# Notebook: a 73-residue minibinder on a clostridial thioredoxin-like protein

The target is a thiol-disulfide isomerase and thioredoxin from Clostridium, possibly one domain of a longer protein.

Target sequence: MVKLNSLQEIEEYIKSNDISFLYFGNETCGVCTALLPKIIEILKRYPNIKMAYIEIDDVKLAMERYSIFTIPVILLYVEGKETIREARFISVNDVEEKLKRISTIYK

Starting binder sequence: SLYEYLRRIAEESKNPRRGLEHYREFKEGVRRADIALEREFGEGKITRKQLKALKPREVRRNAIQFLVAIALQ

The predicted pose of the binder on its target:
Amino acid sequence: MVKLNSLQEIEEYIKSNDISFLYFGNETCGVCTALLPKIIEILKRYPNIKMAYIEIDDVKLAMERYSIFTIPVILLYVEGKETIREARFISVNDVEEKLKRISTIYK
Amino acid sequence: SLYEYLRRIAEESKNPRRGLEHYREFKEGVRRADIALEREFGEGKITRKQLKALKPREVRRNAIQFLVAIALQ
């Protein structure tokens, strides 16, 4: 699992991958630590989707840049454009359904 | 043509009004990309060979964004 440590690394990751899955969280956030392994398991089924983890306290500028007001937040970028934004009550099933639809377009 | 094909997809989508908005965004995105690339070519930042290669990539990128927006209806 890739960890990104700066805005520049996040922007480069989005630019260099067709589909970027960004997970914004915090080690001390119980919801974040409980959800993360479920997300990692889902993404094993979608190898064309490139996941990265951002520890938000290490990249506080990302809060303003990507409008992160709570954690966890999932952002999916497709061809450099924000396409999915999930926050607050994140449904793992809803996330995977959307990933499946998007993955089909790249077939 | 690609434009006619994508317009039809928008019209036949689950939400045709929103789909046609996405189609208009696709067209505007391609237009903006053409303008930006022609400017870079005129400024000497890219070659004519690069310009010819980049234009169809921008069309593809915008078409994918459109298809994704339709898929997520």

All structures and outcomes here are computed by a prediction model; no assay has measured binding.

The site on the target combines strand residues Val78, Lys81, Thr83 and Ile84, the loop residue Glu79, and helix residues Lys98, Arg101, Ile102, Ile105 and Tyr106. It therefore offers a greasy centre with charged residues around it.

The binder meets this surface mostly with its third helix. Arg61 hydrogen-bonds through its side chain to the backbone of Glu79, and Ile64 and Gln65 lie nearby. Leu67, Val68 and Leu72 cover the greasy part, while the backbone of Ala71 hydrogen-bonds to Arg101. Binder Lys14, in a loop, sits close to target Arg101, a pairing of like charges. This starting design is the first baseline.

## 1. Aspartate in place of His22

Binder with aspartate in place of His22: a stronger predicted hit than the baseline. Position 22 is on the binder's second helix and has no steady contact with the target, before or after the mutation. The change introduces a negative charge, but the contacts don't explain the gain. Asp22 is carried forward in the new baseline.

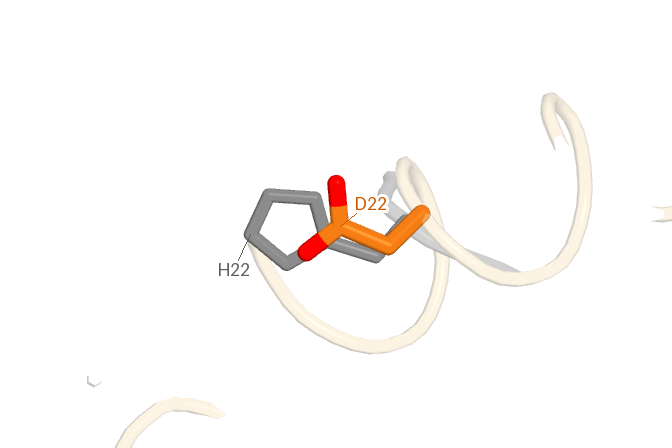
Close-up of aspartate in place of His22, with no target residue close enough to be drawn. These views use one predicted model apiece and draw its polar contacts as dashes; the description keeps to bonds found in a majority of the models.

## 2. Tyrosine in place of Arg61

Tyrosine in place of Arg61 is expected to weaken binding severely. In the baseline, the arginine side chain hydrogen-bonds to the backbone of target Glu79 and rests against that residue. With tyrosine, the model finds no placement it trusts, so the new contacts can't be read. A likely factor is the loss of a positive charge beside the acidic Glu79. The baseline keeps Arg61.

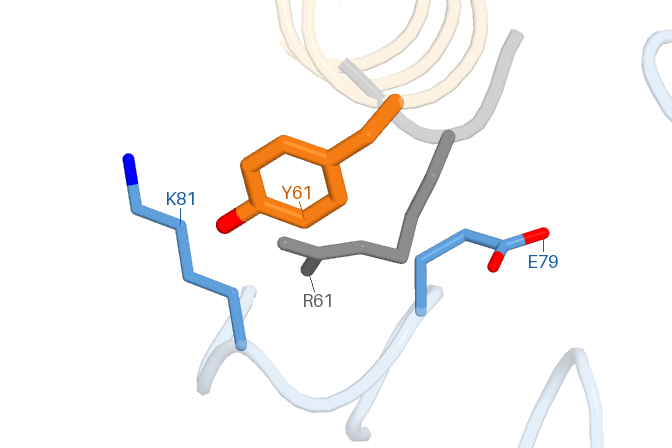
Close-up of tyrosine in place of Arg61, with target residues Glu79 and Lys81.

## 3. Phenylalanine in place of Ile64

So here's the deal with phenylalanine in place of Ile64: it is predicted to bind the target far worse. Ile64 is a mid-sized greasy residue on the third helix, touching target Glu79 and Tyr106. Phenylalanine is also greasy but bulkier, and the predicted complex loses its reliable arrangement. The extra bulk may be hard to fit here. Ile64 stays.

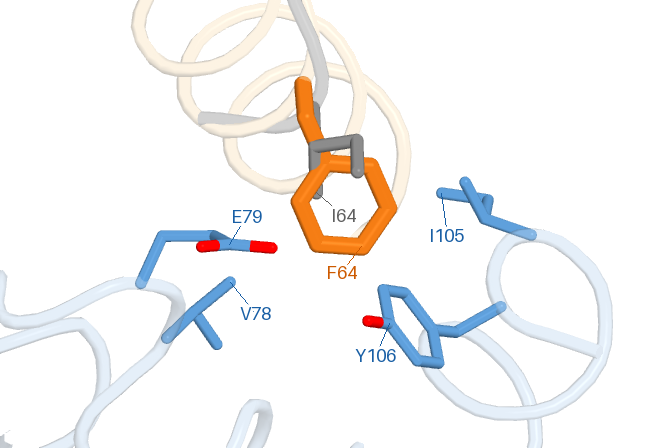
Close-up of phenylalanine in place of Ile64, with target residues Val78, Glu79, Ile105 and Tyr106.

## 4. Alanine in place of Gln65

Once alanine replaces Gln65, predicted affinity is much lower. The glutamine side chain hydrogen-bonds to the backbone of Glu79 and lies against Glu79 and Lys81. Alanine keeps only the Lys81 contact. Arg61 also loses its hydrogen bond to Glu79, while Leu72 gains a contact with Thr83. Alanine's short, nonpolar side chain can't make the lost hydrogen bond, which probably contributes to the drop. The baseline is unchanged.

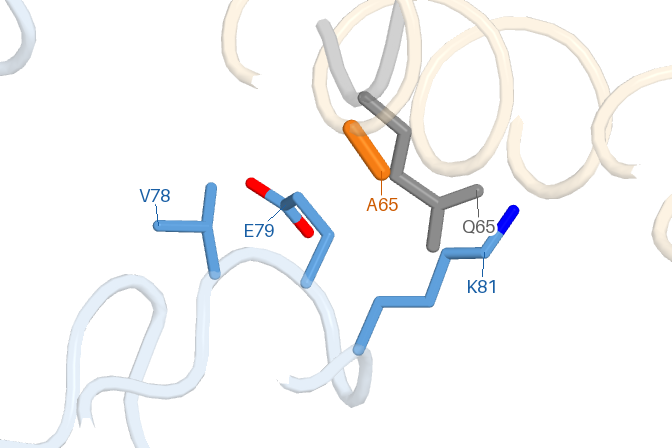
Close-up of alanine in place of Gln65, with target residues Val78, Glu79 and Lys81.

## 5. Glutamine in place of Leu72

What glutamine in place of Leu72 does, basically, is reduce predicted binding by a wide margin. Leu72, near the end of the third helix, covers target Lys98 and Ile102. Glutamine holds no steady contact, and the whole binder shifts. Tyr5 now meets Thr104, Arg60 meets Tyr106 and Ile64 meets Val78, but Arg61 and Ile64 leave Glu79, and Gln65 loses its hydrogen bond there. A polar side chain is probably a poor replacement for leucine beside Ile102. Leu72 remains in the baseline.

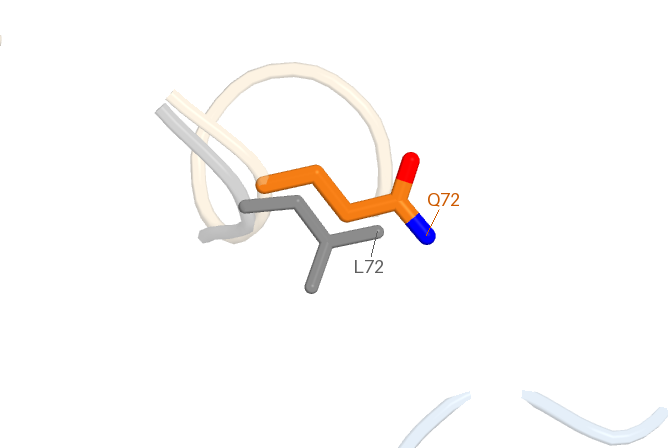
Close-up of glutamine in place of Leu72, with the old binder laid onto the new pose and no target residue close enough to be drawn.

## 6. Lysine in place of Ile64

Swap in lysine for Ile64 and the binder is predicted to end up binding much like the baseline. Lysine keeps the contact with Tyr106 but gives up the one with Glu79. Elsewhere, Arg61 forms a salt bridge with Glu79, and the backbone of Gln73 hydrogen-bonds to Arg101. These gains may offset the lost contact. With no clear advantage, lysine is not adopted, and Ile64 stays.

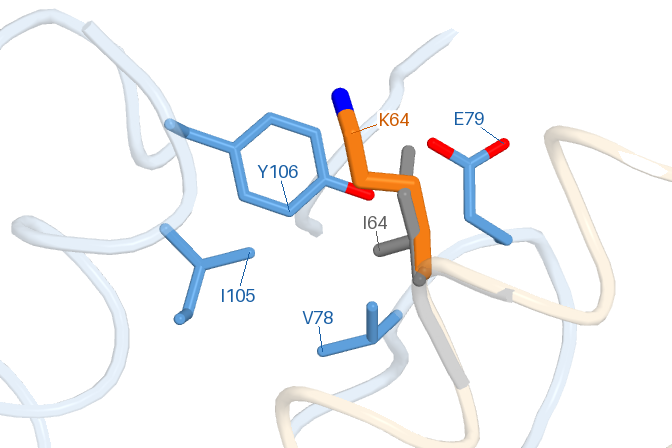
Close-up of lysine in place of Ile64, with target residues Val78, Glu79, Ile105 and Tyr106.

## 7. Aspartate in place of Glu25

Binder with aspartate in place of Glu25: a far weaker predicted hit than the baseline. Glu25 is on the second helix and makes only a slight contact with target Lys81. Aspartate has the same negative charge on a shorter side chain, and the contact disappears. Reduced reach is a plausible factor, though so faint a contact hardly accounts for so large a loss. Glu25 is retained.

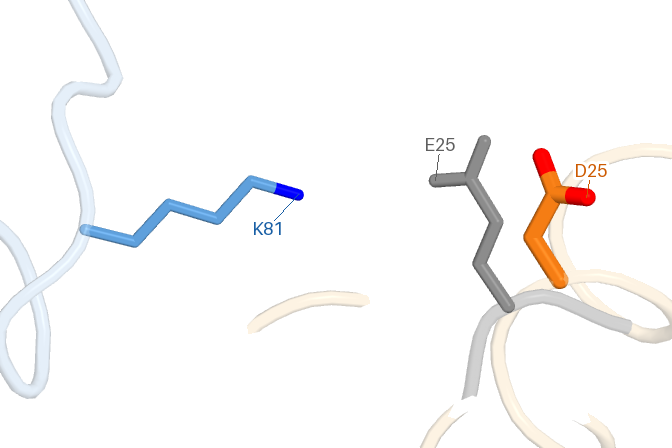
Close-up of aspartate in place of Glu25, with target residue Lys81.

## 8. Alanine in place of Arg61

Alanine in place of Arg61 is expected to weaken binding greatly. This mutation removes most of the side chain that reaches the backbone of Glu79, and the model again gives no dependable pose. As with tyrosine at this position, the positive charge near Glu79 is gone, which may be part of the problem. Arg61 stays in the baseline.

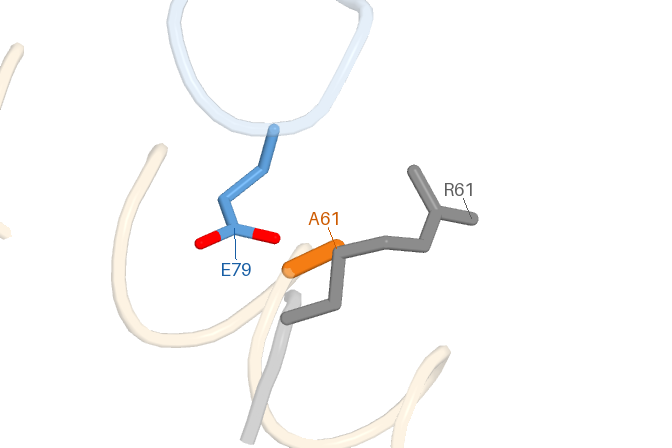
Close-up of alanine in place of Arg61, with target residue Glu79.

## 9. Aspartate in place of Leu72

So here's the deal with aspartate in place of Leu72: it is predicted to bind the target much worse. The leucine rests on Lys98 and Ile102. Aspartate is smaller and charged, and the model can't place the complex with confidence. A nearby lysine might seem to invite a negative charge, but losing the greasy side chain next to Ile102 probably costs more. The baseline keeps Leu72.

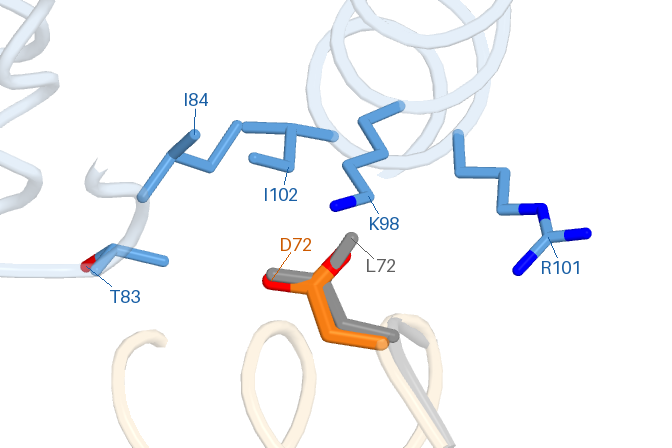
Close-up of aspartate in place of Leu72, laid onto the earlier design's pose, with target residues Thr83, Ile84, Lys98, Arg101 and Ile102.

## 10. Alanine in place of Val68

Once alanine replaces Val68, predicted affinity is higher. Val68 sits mid-interface against Thr83, Ile102 and Ile105. Alanine touches these residues and Val78 only lightly. Leu72, meanwhile, gains contacts with Thr83 and Ile84, although Gln65 loses its contact with Glu79. The smaller side chain may leave room for Leu72 to settle against the strands. Ala68 joins Asp22 in the new baseline.

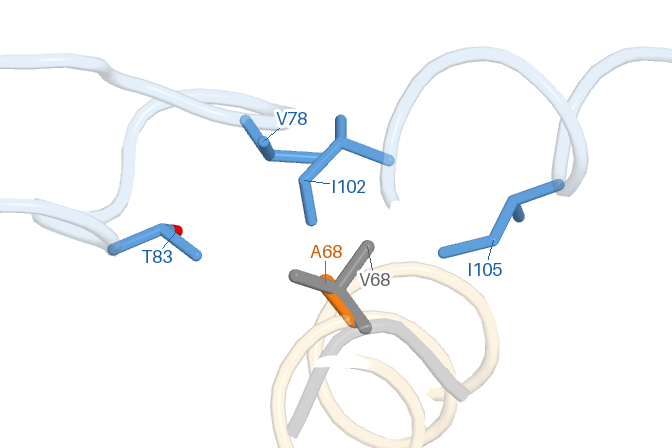
Close-up of alanine in place of Val68, with target residues Val78, Thr83, Ile102 and Ile105.

## 11. Valine in place of Ala71

What valine in place of Ala71 does, basically, is sharply reduce predicted binding. In the baseline, Ala71 lies lightly against Arg101 and Ile105. Valine is only modestly larger, yet no convincing pose emerges. The added bulk may crowd a tight spot. Ala71 is kept.

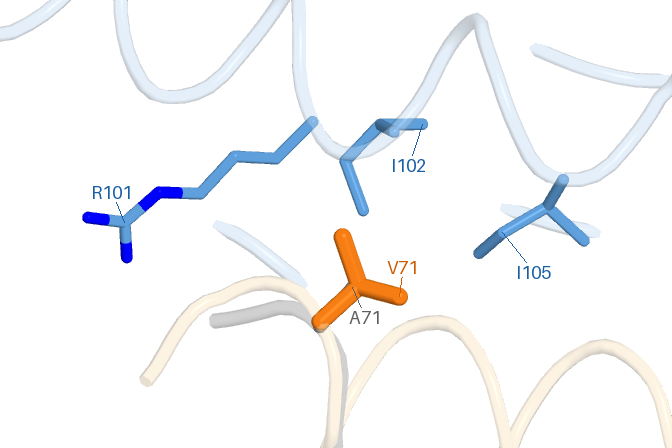
Close-up of valine in place of Ala71, laid onto the earlier design's pose, with target residues Arg101, Ile102 and Ile105.

## 12. Phenylalanine in place of Ile64, now beside Ala68

Swap in phenylalanine for Ile64 on the current baseline and the binder is predicted to end up weaker. This time the pose can be read: phenylalanine keeps Glu79 and Tyr106 and adds Ile105, while Ala68 gains Val78. The contacts look richer, so they don't explain the loss. Ile64 stays.

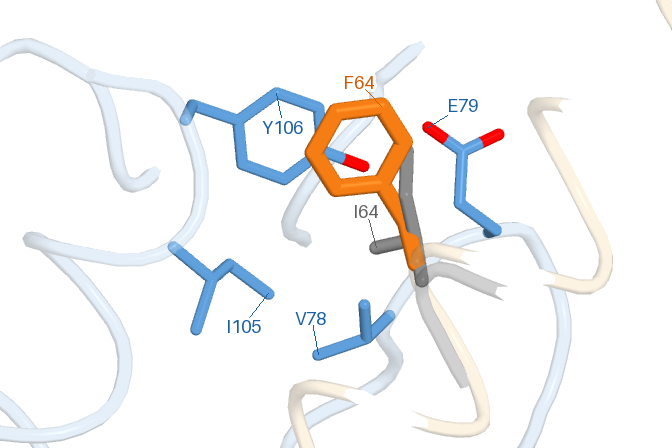
Close-up of phenylalanine in place of Ile64, with target residues Val78, Glu79, Ile105 and Tyr106.

## 13. Arginine in place of Ile64

Binder with arginine in place of Ile64: a weaker predicted hit than the baseline. Arginine holds the contacts with Glu79 and Tyr106 and adds a salt bridge to Glu79. Ala68 also gains Val78, but Arg60 loses its own salt bridge with Glu79. One charge pair seems simply to replace another, which may be why the new one brings no benefit. Ile64 remains.

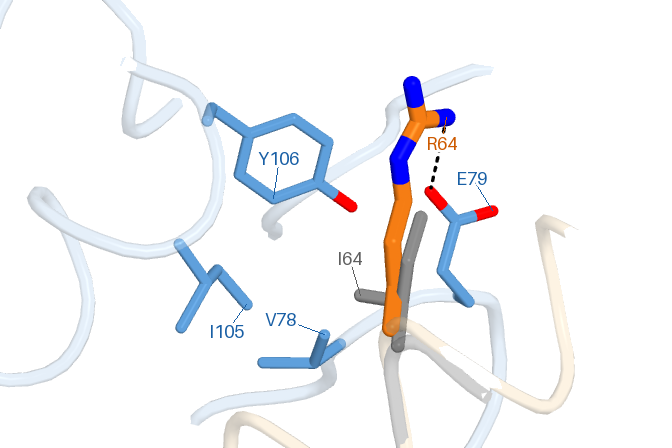
Close-up of arginine in place of Ile64, with target residues Val78, Glu79, Ile105 and Tyr106.

## 14. Isoleucine in place of Leu72

Isoleucine in place of Leu72 is expected to improve binding. Both side chains are greasy and similar in size, and both touch Thr83, Ile84, Lys98 and Ile102. Around them, Gln65 regains Glu79 and Ala68 gains Val78, while Arg60 loses its salt bridge with Glu79. The isoleucine's different branching may suit the pocket better, but its own contacts don't show why. Ile72 enters the baseline with Asp22 and Ala68.

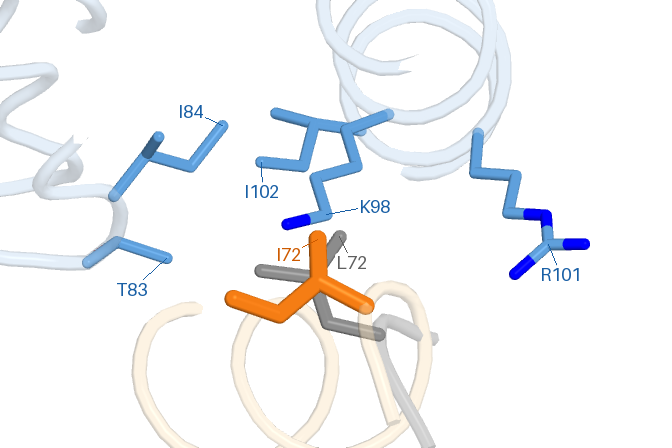
Close-up of isoleucine in place of Leu72, with target residues Thr83, Ile84, Lys98, Arg101 and Ile102.

## 15. Arginine in place of Lys49

So here's the deal with arginine in place of Lys49: it is predicted to bind the target about the same. This position is on the third helix but away from the interface, with no steady target contact in either version. The positive charge is preserved too, so a neutral result is unsurprising. Lys49 stays.

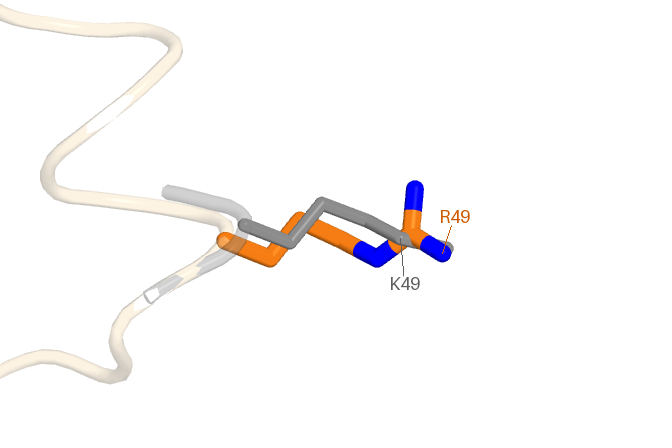
Close-up of arginine in place of Lys49, with no target residue close enough to be drawn.

## 16. Glutamate in place of Lys52

Once glutamate replaces Lys52, predicted affinity is essentially unchanged. The mutation reverses the charge, but neither residue has a steady contact with the target. Distance from the interface probably explains the tolerance. The baseline keeps Lys52.

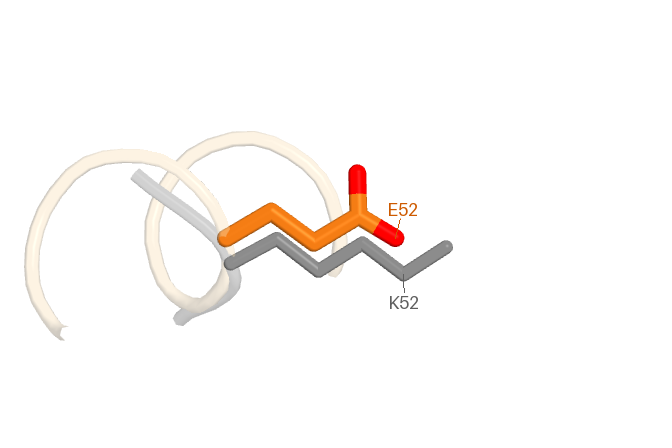
Close-up of glutamate in place of Lys52, with no target residue close enough to be drawn.

## 17. Phenylalanine in place of Leu67

What phenylalanine in place of Leu67 does, basically, is cut predicted binding heavily. Leu67 rests on target Ile105. Phenylalanine is greasy as well, but its ring is larger, and the model no longer offers a pose worth trusting. Poor fit is a reasonable suspicion. Leu67 stays.

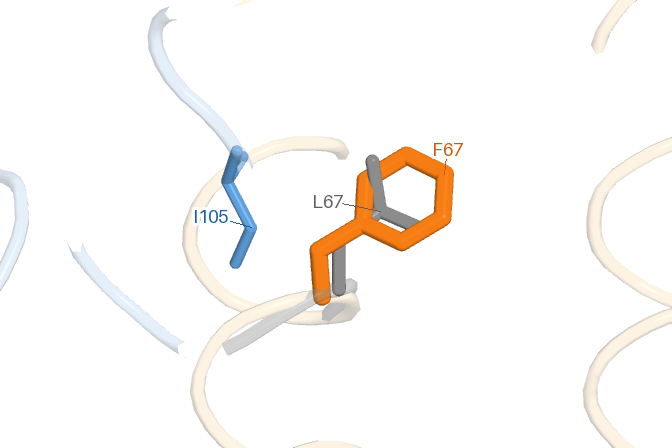
Close-up of phenylalanine in place of Leu67, laid onto the earlier design's pose, with target residue Ile105.

## The final design

The best design carries Asp22, Ala68 and Ile72, and is predicted to bind far better than the start.

Final binder sequence: SLYEYLRRIAEESKNPRRGLEDYREFKEGVRRADIALEREFGEGKITRKQLKALKPREVRRNAIQFLAAIAIQ

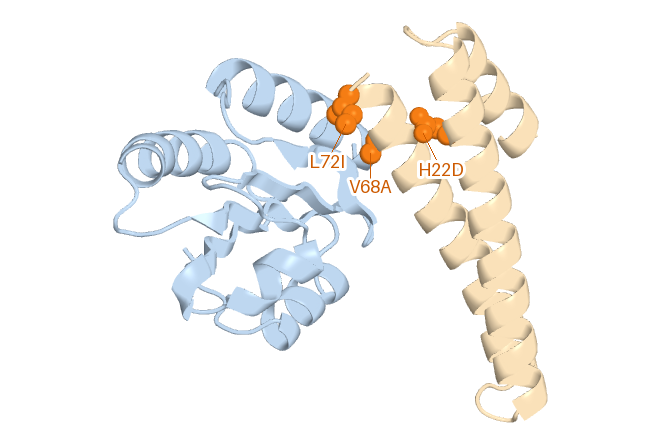
The whole final complex, with the target pale blue, the binder pale orange and the side chains that differ from the start shown as orange spheres.

## What this target wants from a binder

The predictions favor a helix that places a greasy face against Thr83, Ile84, Ile102 and Ile105, with polar side chains reaching Glu79 and Lys81 at the edge.

At position 72, that means a mid-sized greasy residue: isoleucine is favored over leucine, while glutamine and aspartate are strongly disfavored. Leucine suits position 67, against Ile105, and phenylalanine does not. Small residues suit the helix between and beside these: alanine is favored over valine at both 68 and 71.

Around Glu79, keep Arg61 and Gln65. Both hydrogen-bond through their side chains to its backbone, and every replacement tried at either position is predicted to be much worse. Position 64 is less strict. Isoleucine serves well and lysine matches it in the earlier baseline, but arginine and phenylalanine lower predicted binding, even when they add contacts. Glu25, which forms a salt bridge with Lys81 in the final model, is better left at full length than shortened to aspartate.

Away from the interface, positions 49 and 52 tolerate the changes tried. Aspartate at 22 helps for reasons the contacts don't reveal, so it is a weak basis for a general rule. Lys14 still sits near the like-charged Arg101, and no replacement there has been tested.

Above all, avoid polar or acidic side chains at position 72, extra bulk at 67 and 71, and the loss of Arg61 or Gln65. A longer list of contacts is not, by itself, a sign of a better predicted binder.